Target, a bacterial DUF559 domain-containing protein: MRYGFVATAYTFSTMRPRARDMRGAPTPTEALLWGALRRGQLGVRFLRQVVLGRFIADFYAPSARLAVEVDGPVHAGRRAYDRQRDAALAARGVRTLRIEAWRVERELAAVVAGIRGALGT

Starting antibody Fv, with heavy (HC) and light (LC) chains each numbered sequentially: VH: QVQLVQSGAEVKKPGSSVKVSCKASGGNFKDLDIHWVRQAPGQGLEWMGGIDINNNTIDYNQRFKGRVTITADESTSTAYMELSSLRSEDTAVYYCARSEEGDQDDDKFDYWGQGTLVTVSS VL: DIVMTQTPLSLSVTPGQPASISCRSSQSLLVFEDFYLLHWYLQKPGQSPQLLIYFASKRFSGVPDRFSGSGSGTDFTLKISRVEAEDVGVYYCMQSFQRPLTFGQGTKLEIK

The two are predicted to dock like this:
């Protein structure tokens, strides 16, 4: 697990297989957004499929402590879990921006503008 | 075996341009980010910019804005850096370096080219 | 831009003795809680730089275990437990936390 080489001991056994699995097979929508985020295109570095304690974020900007999640139709049924996860990360200083997958597909420029706005706050 | 081979040394006059090539072998070129780093004589290292080969996405150090053009040719597995409006201060060794896209966009440069000396003199 | 400051700028070491090089960043390089985007390179005389340590503490393939890296936040250290003649050169730290990527000014290691 390449990301996990410097990961803490408590995340090594519980998160290692899932982080690798997710990075090895991104959704087409996640790949589209990554193309707009990588290489500091928005003025800050993003990382993808990042282990944040016990959670894995689709994208994360360390300097802004901003996680960006792409929610597909399956995620619409997980609001309680998502709130609990977002609150746990917020308690550790990480903000979460959730974006519906269809917006990435149809309104990528608007999505990117929204992310850029979140980085400014 | 991973290898980056750069074009040979060049002597240029002020005001002209130089284009340095970097041919990659020993891996899948589309999986690479190629970066350019220069080193003036007796000085440290300075990042100039980089290119994501798969997406053809390019970023530049703003200190070189307008003078540096980075490109790549997948058919020859070669990246290029062109620096225009050369000055004597641009005399340096120019390196290409790679990082792999597939794990993280972490920009650790695991392999470097041999360097290309560009001398700018009148 | 993130400024990377190395100390010392040069050092002379008797073979077999330890060496320690510091690198300080003008802001934190921390990703989350224990992962840092800080890398170390060695440029031997007449050669290109080569990667030694990535993510502050991970040895790159083929790097001898006498090299180790540590640090947190803004303060990072490269250590060589027993310096050998082949370790001569200039050591650079580099941050990849944000663009532009920036290097320390280098630390020249010599054998005395």
């Amino acid at each position: 697990m390449r990301y996990g080489f410097v990961a803490t001991a408590y995340t090594f056994s519980t998160m290692r297989p899932r982080a690798r699995d997710m990075r090895g097979a991104p959704t087409p929508t996640e790949a589209l957004l990554w193309g707009a985020l990588r290489r500091g295109q928005l003025g800050v570095r993003f990382l993808r499929q990042v282990v944040l304690g016990r959670f894995i974020a689709d994208f994360y900007a360390p300097s802004a402590r901003l996680a960006v999640e792409v929610d597909g139709p399956v995620h619409a049924g997980r609001r309680a879990y998502d709130r609990q996860r977002d609150a746990a990360l917020a308690a550790r200083g990480v903000r979460t921006l959730r974006i519906e997958a269809w917006r990435v597909e149809r309104e990528l420029a608007a999505v990117v503008a929204g992310i850029r706005g979140a980085l400014g706050t | 075996q991973v290898q980056l081979v750069q074009s040979g040394a060049e002597v240029k006059k002020p005001g002209s341009s130089v284009k340095v090539s970097c041919k990659a072998s020993g891996g899948n070129f589309k999986d690479l980010d190629i970066h350019w780093v220069r080193q003036a004589p007796g000085q440290g290292l300075e990042w100039m910019g980089g290119i994501d080969i798969n997406n053809n996405t390019i970023d530049y150090n703003q200190r070189f804005k307008g003078r540096v053009t980075i490109t790549a040719d997948e058919s020859t597995s070669t990246a290029y850096m062109e620096l225009s409006s050369l000055r004597s201060e641009d005399t340096a060794v120019y390196y290409c370096a790679r990082s792999e896209e597939g794990d993280q966009d972490d920009d650790k440069f695991d392999y470097w080219g041999q360097g290309t000396l560009v001398t700018v003199s009148s | 831009d993130i400024v990377m400051t190395q100390t010392p700028l040069s050092l002379s070491v008797t073979p077999g003795q330890p060496a320690s090089i510091s690198c300080r960043s003008s802001q934190s390089l921390l990703v989350f809680e224990d992962f840092y985007l800080l890398h170390w390179y060695l440029q031997k005389p007449g050669q290109s730089p080569q990667l030694l340590i990535y993510f502050a503490s991970k040895r790159f393939s083929g790097v001898p275990d006498r090299f180790s890296g540590s640090g947190s936040g803004t303060d990072f250290t490269l250590k060589i437990s027993r310096v050998e003649a082949e370790d001569v050169g200039v050591y650079y730290c580099m941050q990849s936390f944000q663009r532009p990527l920036t290097f320390g000014q280098g630390t020249k290691l010599e054998i005395k």

All structures and effects reported here were predicted by computation, and none was measured.

The first variant carried isoleucine in place of HC Asp106, tryptophan in place of LC Tyr54 and leucine in place of LC Phe97. Asp106 had grazed target Arg45, Tyr54 had lacked a steady contact, and Phe97 had rested on target Pro62 and Ser63. Predicted binding showed a loss relative to the starting design, which remained the incumbent. No reliable pose emerged, so the cause stayed unclear.

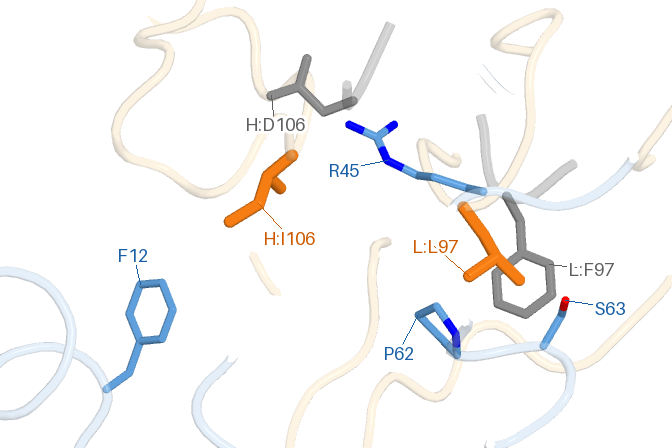
LC Phe97 to leucine and HC Asp106 to isoleucine, with old side chains gray, new ones orange, and target Arg45, Pro62 and Ser63 blue. Only one of the repeated predictions is pictured each time, with dashes for its possible hydrogen bonds; the text follows the consensus of the predictions, so the two can differ.

Next came asparagine in place of HC Asp52 and glutamate in place of HC Asp107. These aspartates had formed salt bridges with target Arg38 and Arg45, respectively. Introduced into the incumbent, the pair produced a loss in predicted binding. The pose was uncertain, but removing one charge and lengthening the other side chain may have disturbed the arginine pairings.

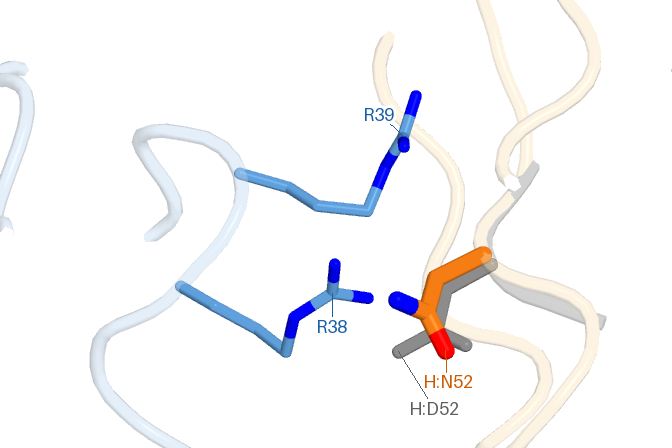
HC Asp52 to asparagine, overlaid on the earlier pose, with target Arg38 and Arg39.

Tyrosine in place of LC Phe35 was paired with asparagine in place of LC Lys58. Phe35 had made no consistent contact, and Lys58 had brushed target Val6. The computed effect on binding was neutral, and neither was kept. Tyr35 met target Phe12 and hydrogen-bonded to the target Val51 backbone, but HC Asp105 lost its salt bridge to target Arg38, perhaps offsetting those additions.

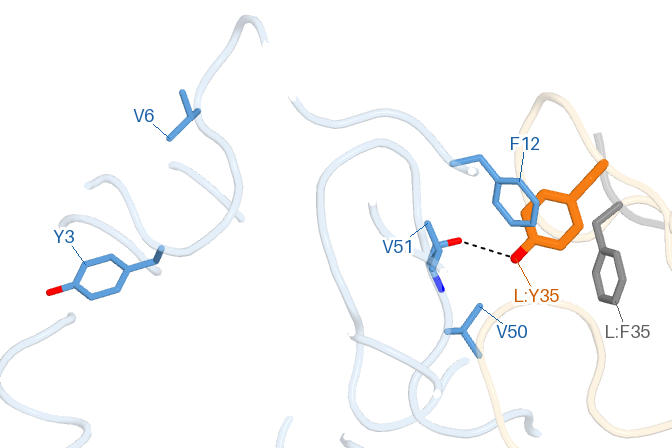
LC Phe35 to tyrosine, with target Phe12, Val50 and Val51.

Serines in place of HC Asp52 and HC Asp107 came with tyrosine in place of LC Glu33. The acids had paired with target Arg38, Arg45 and Arg92, respectively. The variant's predicted binding underperformed the incumbent's. It could not be placed confidently, though a loss of charge complementarity to this arginine-rich surface was a plausible cause.

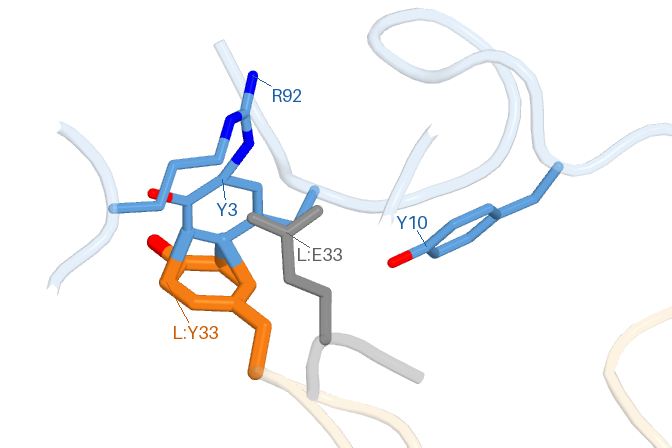
LC Glu33 to tyrosine, with target Tyr3, Tyr10 and Arg92.

Tyrosine in place of HC Asn55 was tried alone. This CDR-H2 asparagine had only skimmed target Gly35 and Arg38. Modelled binding showed a gain, and the variant became the incumbent. Tyr55 lay against target Trp34, Gly35 and Arg38, suggesting that its broad ring covered a patch the small amide had scarcely reached.

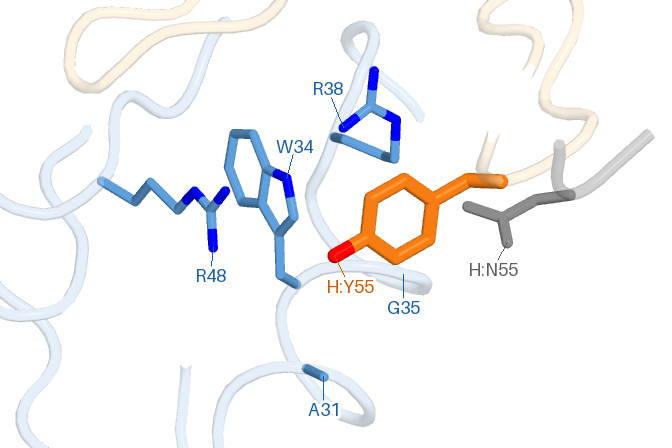
HC Asn55 to tyrosine, with target Trp34, Gly35 and Arg38.

Asparagine in place of HC Tyr55 was combined with valine in place of HC Thr57. Tyr55 had covered target Trp34, Gly35 and Arg38, while Thr57 had lightly touched target Arg38, Arg39 and Gln41. Together they produced no net change in predicted binding, and the incumbent stayed. Val57 packed against target Arg39 and Gln41, so exchanging a hydroxyl for a methyl probably compensated for the missing ring.

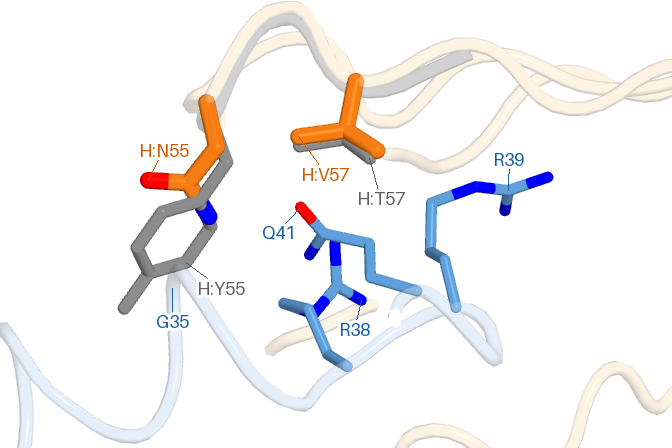
HC Tyr55 to asparagine and HC Thr57 to valine, with the old binder overlaid on the new pose beside target Gly35, Arg38, Arg39 and Gln41.

Another variant had tyrosine in place of HC Asp107, the partner of target Arg45, and aspartate in place of LC Phe97, which had covered target Pro62 and Ser63. The effect on predicted binding was strongly detrimental. No dependable pose was obtained. Giving up both a salt bridge and aromatic packing may have been responsible.

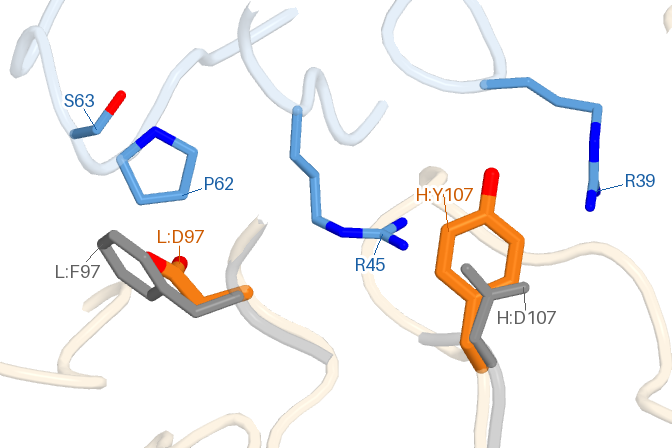
LC Phe97 to aspartate and HC Asp107 to tyrosine, overlaid on the earlier pose, with target Arg39, Arg45, Pro62 and Ser63.

Isoleucine in place of HC Thr57 came with methionine in place of HC Glu100. Thr57 had grazed target Arg38, Arg39 and Gln41, and Glu100 had just reached target Arg20. The variant outperformed the incumbent in predicted binding and replaced it. Ile57 settled against target Gly35, Arg38, Arg39 and Gln41, and Met100 against target Arg16. Either could have helped, since an arginine's hydrocarbon stem accepts nonpolar neighbours.

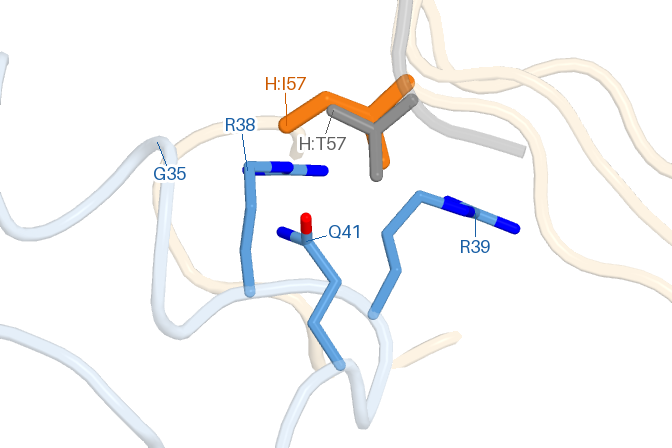
HC Thr57 to isoleucine, with target Gly35, Arg38, Arg39 and Gln41.

Glutamates in place of HC Met100 and HC Gln104 were joined by asparagine in place of LC Lys58. Met100 had leaned on target Arg16, Gln104 had brushed several target residues including Leu47 and Arg48, and Lys58 had no regular partner. Computed binding showed parity with the incumbent, which was retained. The pose shifted and Glu100 made no lasting contact, hinting that HC Ile57 had mattered more than the methionine.

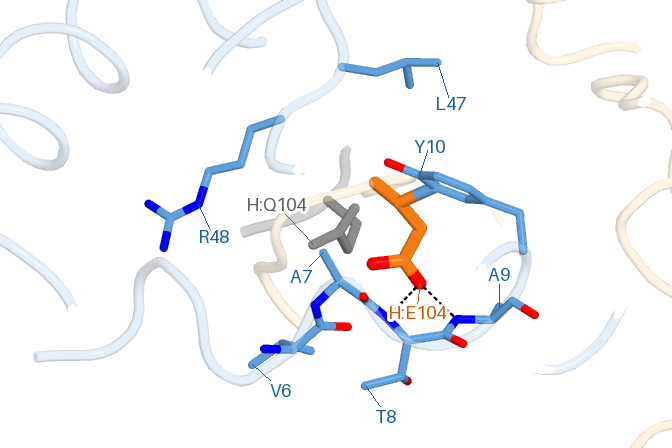
HC Gln104 to glutamate, with target Leu47 and Arg48.

Tryptophan in place of HC Asn54 accompanied valine in place of LC Phe97. Asn54 had not steadily engaged the target, whereas Phe97 had lain on target Pro62 and Ser63. The mutations produced a large loss in predicted binding. Without a trustworthy pose, lost aromatic packing could not be distinguished from crowding by the tryptophan.

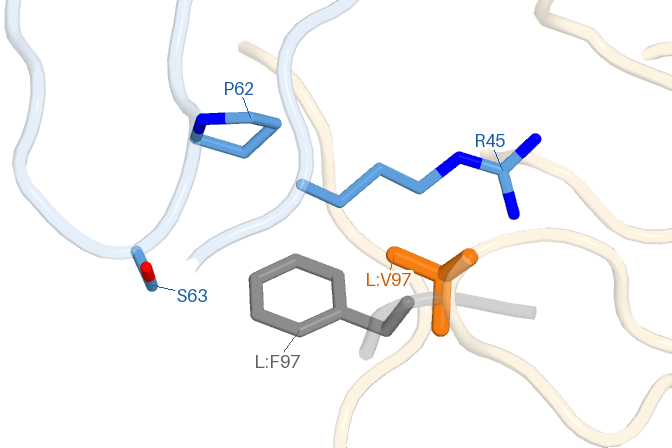
LC Phe97 to valine, with target Arg45, Pro62 and Ser63.

Asparagine in place of HC Glu101 was tried with methionine in place of LC Phe35. In the incumbent, Glu101 had lacked a stable contact and Phe35 had packed against target Phe12. The effect on modelled binding was favorable, and both were kept. Met35 had no steady partner, but in a shifted pose the backbones of HC Asn101 and HC Gly102 hydrogen-bonded to target Arg38 and Arg48, respectively. HC Asp107 also gained a salt bridge to target Arg39, so the benefit may have come from reseating CDR-H3.

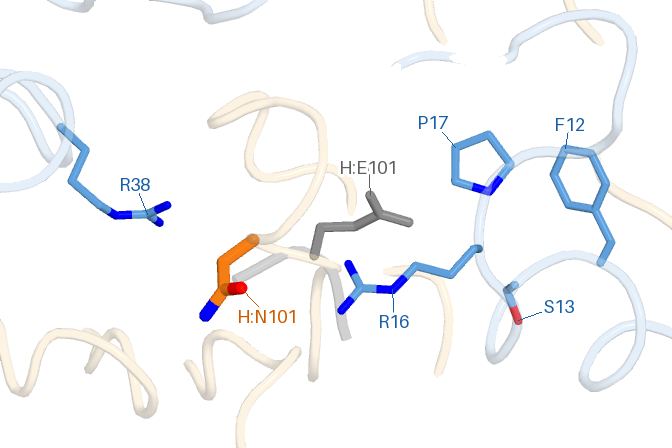
HC Glu101 to asparagine, with target Phe12, Arg16 and Arg38.

Histidine in place of HC Asp33, threonine in place of HC Arg98 and tryptophan in place of LC Leu101 followed. Asp33 had formed salt bridges with target Arg38 and Arg39, Arg98 had no consistent contact, and Leu101 had skimmed target Arg45. Predicted binding underperformed the incumbent's. The pose moved, with His33 hydrogen-bonded to target Arg39 and Trp101 against target Arg45. The new contacts apparently did not repay the lost salt bridges.

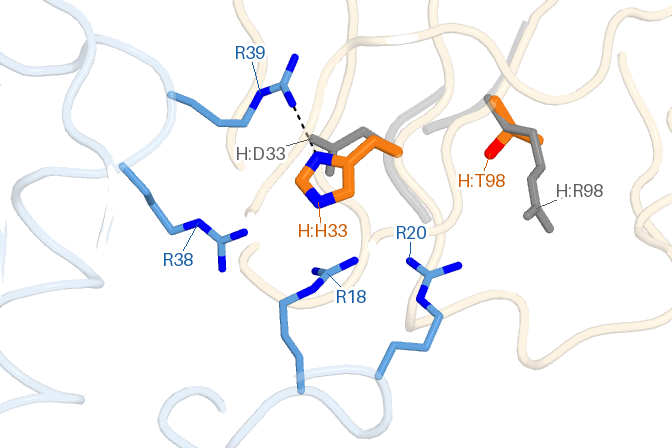
HC Asp33 to histidine and HC Arg98 to threonine, with the old binder overlaid on the new pose beside target Arg18, Arg20, Arg38 and Arg39.

Alanine in place of HC Ile58 and glutamate in place of HC Met100 came with threonine in place of LC Arg99. Neither HC residue had a steady contact by then, while Arg99 had pressed on target Arg39, its charge close to both that residue and target Arg45. Predicted binding showed a gain, and all were carried forward. None of the new side chains engaged the target consistently, but the pose shifted, bringing HC Asp59 onto target Arg39 and HC Asp103 onto target Gln49. Relief of charge repulsion was a likely reason, though no variant isolated it.

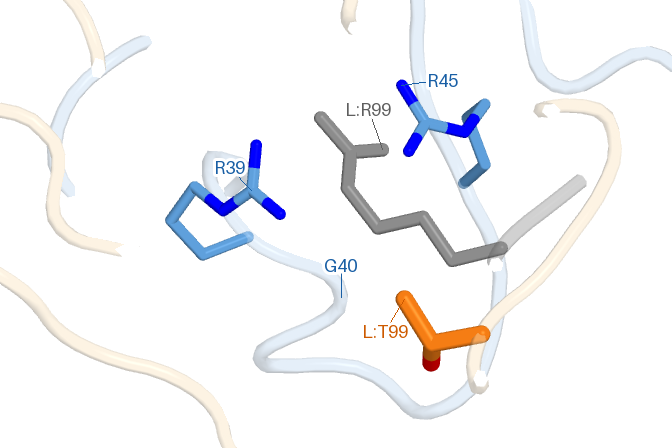
LC Arg99 to threonine, with target Arg39, Gly40 and Arg45.

Leucine in place of HC Asp105 was paired with threonine in place of LC Ser96. Asp105 no longer had a regular partner, and the Ser96 backbone had hydrogen-bonded to target Arg45. The pair produced a loss in computed binding. Thr96 kept that bond, and Leu105 only brushed target Leu47 and Arg48. The cost may have been indirect: as the pose moved, HC Gln104 lost its hydrogen bond to the target Val51 backbone, and HC Asp107 its packing on target Arg45.

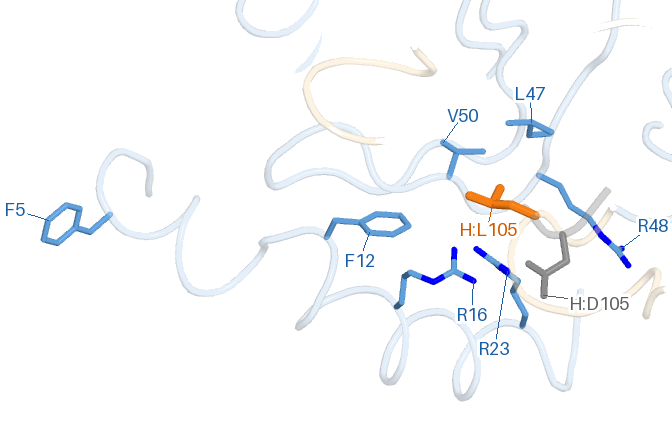
HC Asp105 to leucine, with target Leu47, Arg48 and Val50.

The best design overall carried HC Tyr55, Ile57, Ala58 and Asn101 with LC Met35 and Thr99. It ranked far above the start in predicted binding, with a confidently modelled interface.

Its sequence: VH: QVQLVQSGAEVKKPGSSVKVSCKASGGNFKDLDIHWVRQAPGQGLEWMGGIDINYNIADYNQRFKGRVTITADESTSTAYMELSSLRSEDTAVYYCARSENGDQDDDKFDYWGQGTLVTVSS VL: DIVMTQTPLSLSVTPGQPASISCRSSQSLLVFEDMYLLHWYLQKPGQSPQLLIYFASKRFSGVPDRFSGSGSGTDFTLKISRVEAEDVGVYYCMQSFQTPLTFGQGTKLEIK

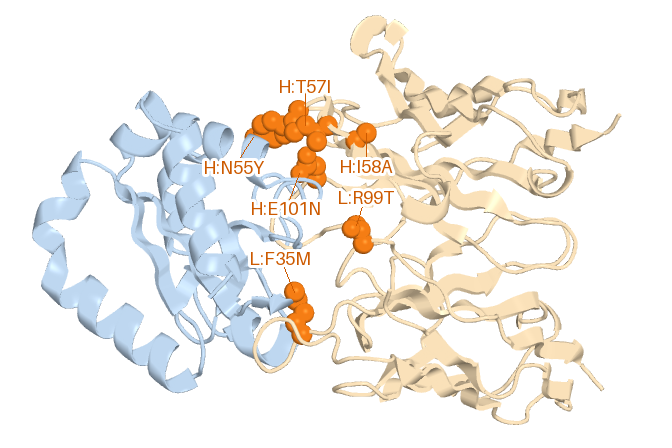
The final complex, with the target pale blue, the binder pale orange and side chains that differ from the start as orange spheres.

The predictions favored acidic side chains facing the target's arginines. HC Asp33, Asp52, Asp59, Asp106 and Asp107 surrounded target Arg38, Arg39 and Arg45, while HC Asp103 paired with target Arg48 and LC Glu33 with target Arg92. HC Gln104 added hydrogen bonds to the backbone of the target strand at Arg48 and Val51.

They also favored packing beside those charges: tyrosine at HC 55 and a branched nonpolar residue at HC 57 against the target's Trp34 to Gln41 stretch. LC Val31 sat on target Leu47 and Tyr60, LC Phe32 on the patch around target Leu52 and Val94, and LC Phe97 on target Pro62 and Ser63. On the evidence of combined mutations only, the changes to avoid were replacing HC Asp33, Asp52 or Asp107, removing the ring at LC 97, and placing a positive charge at LC 99.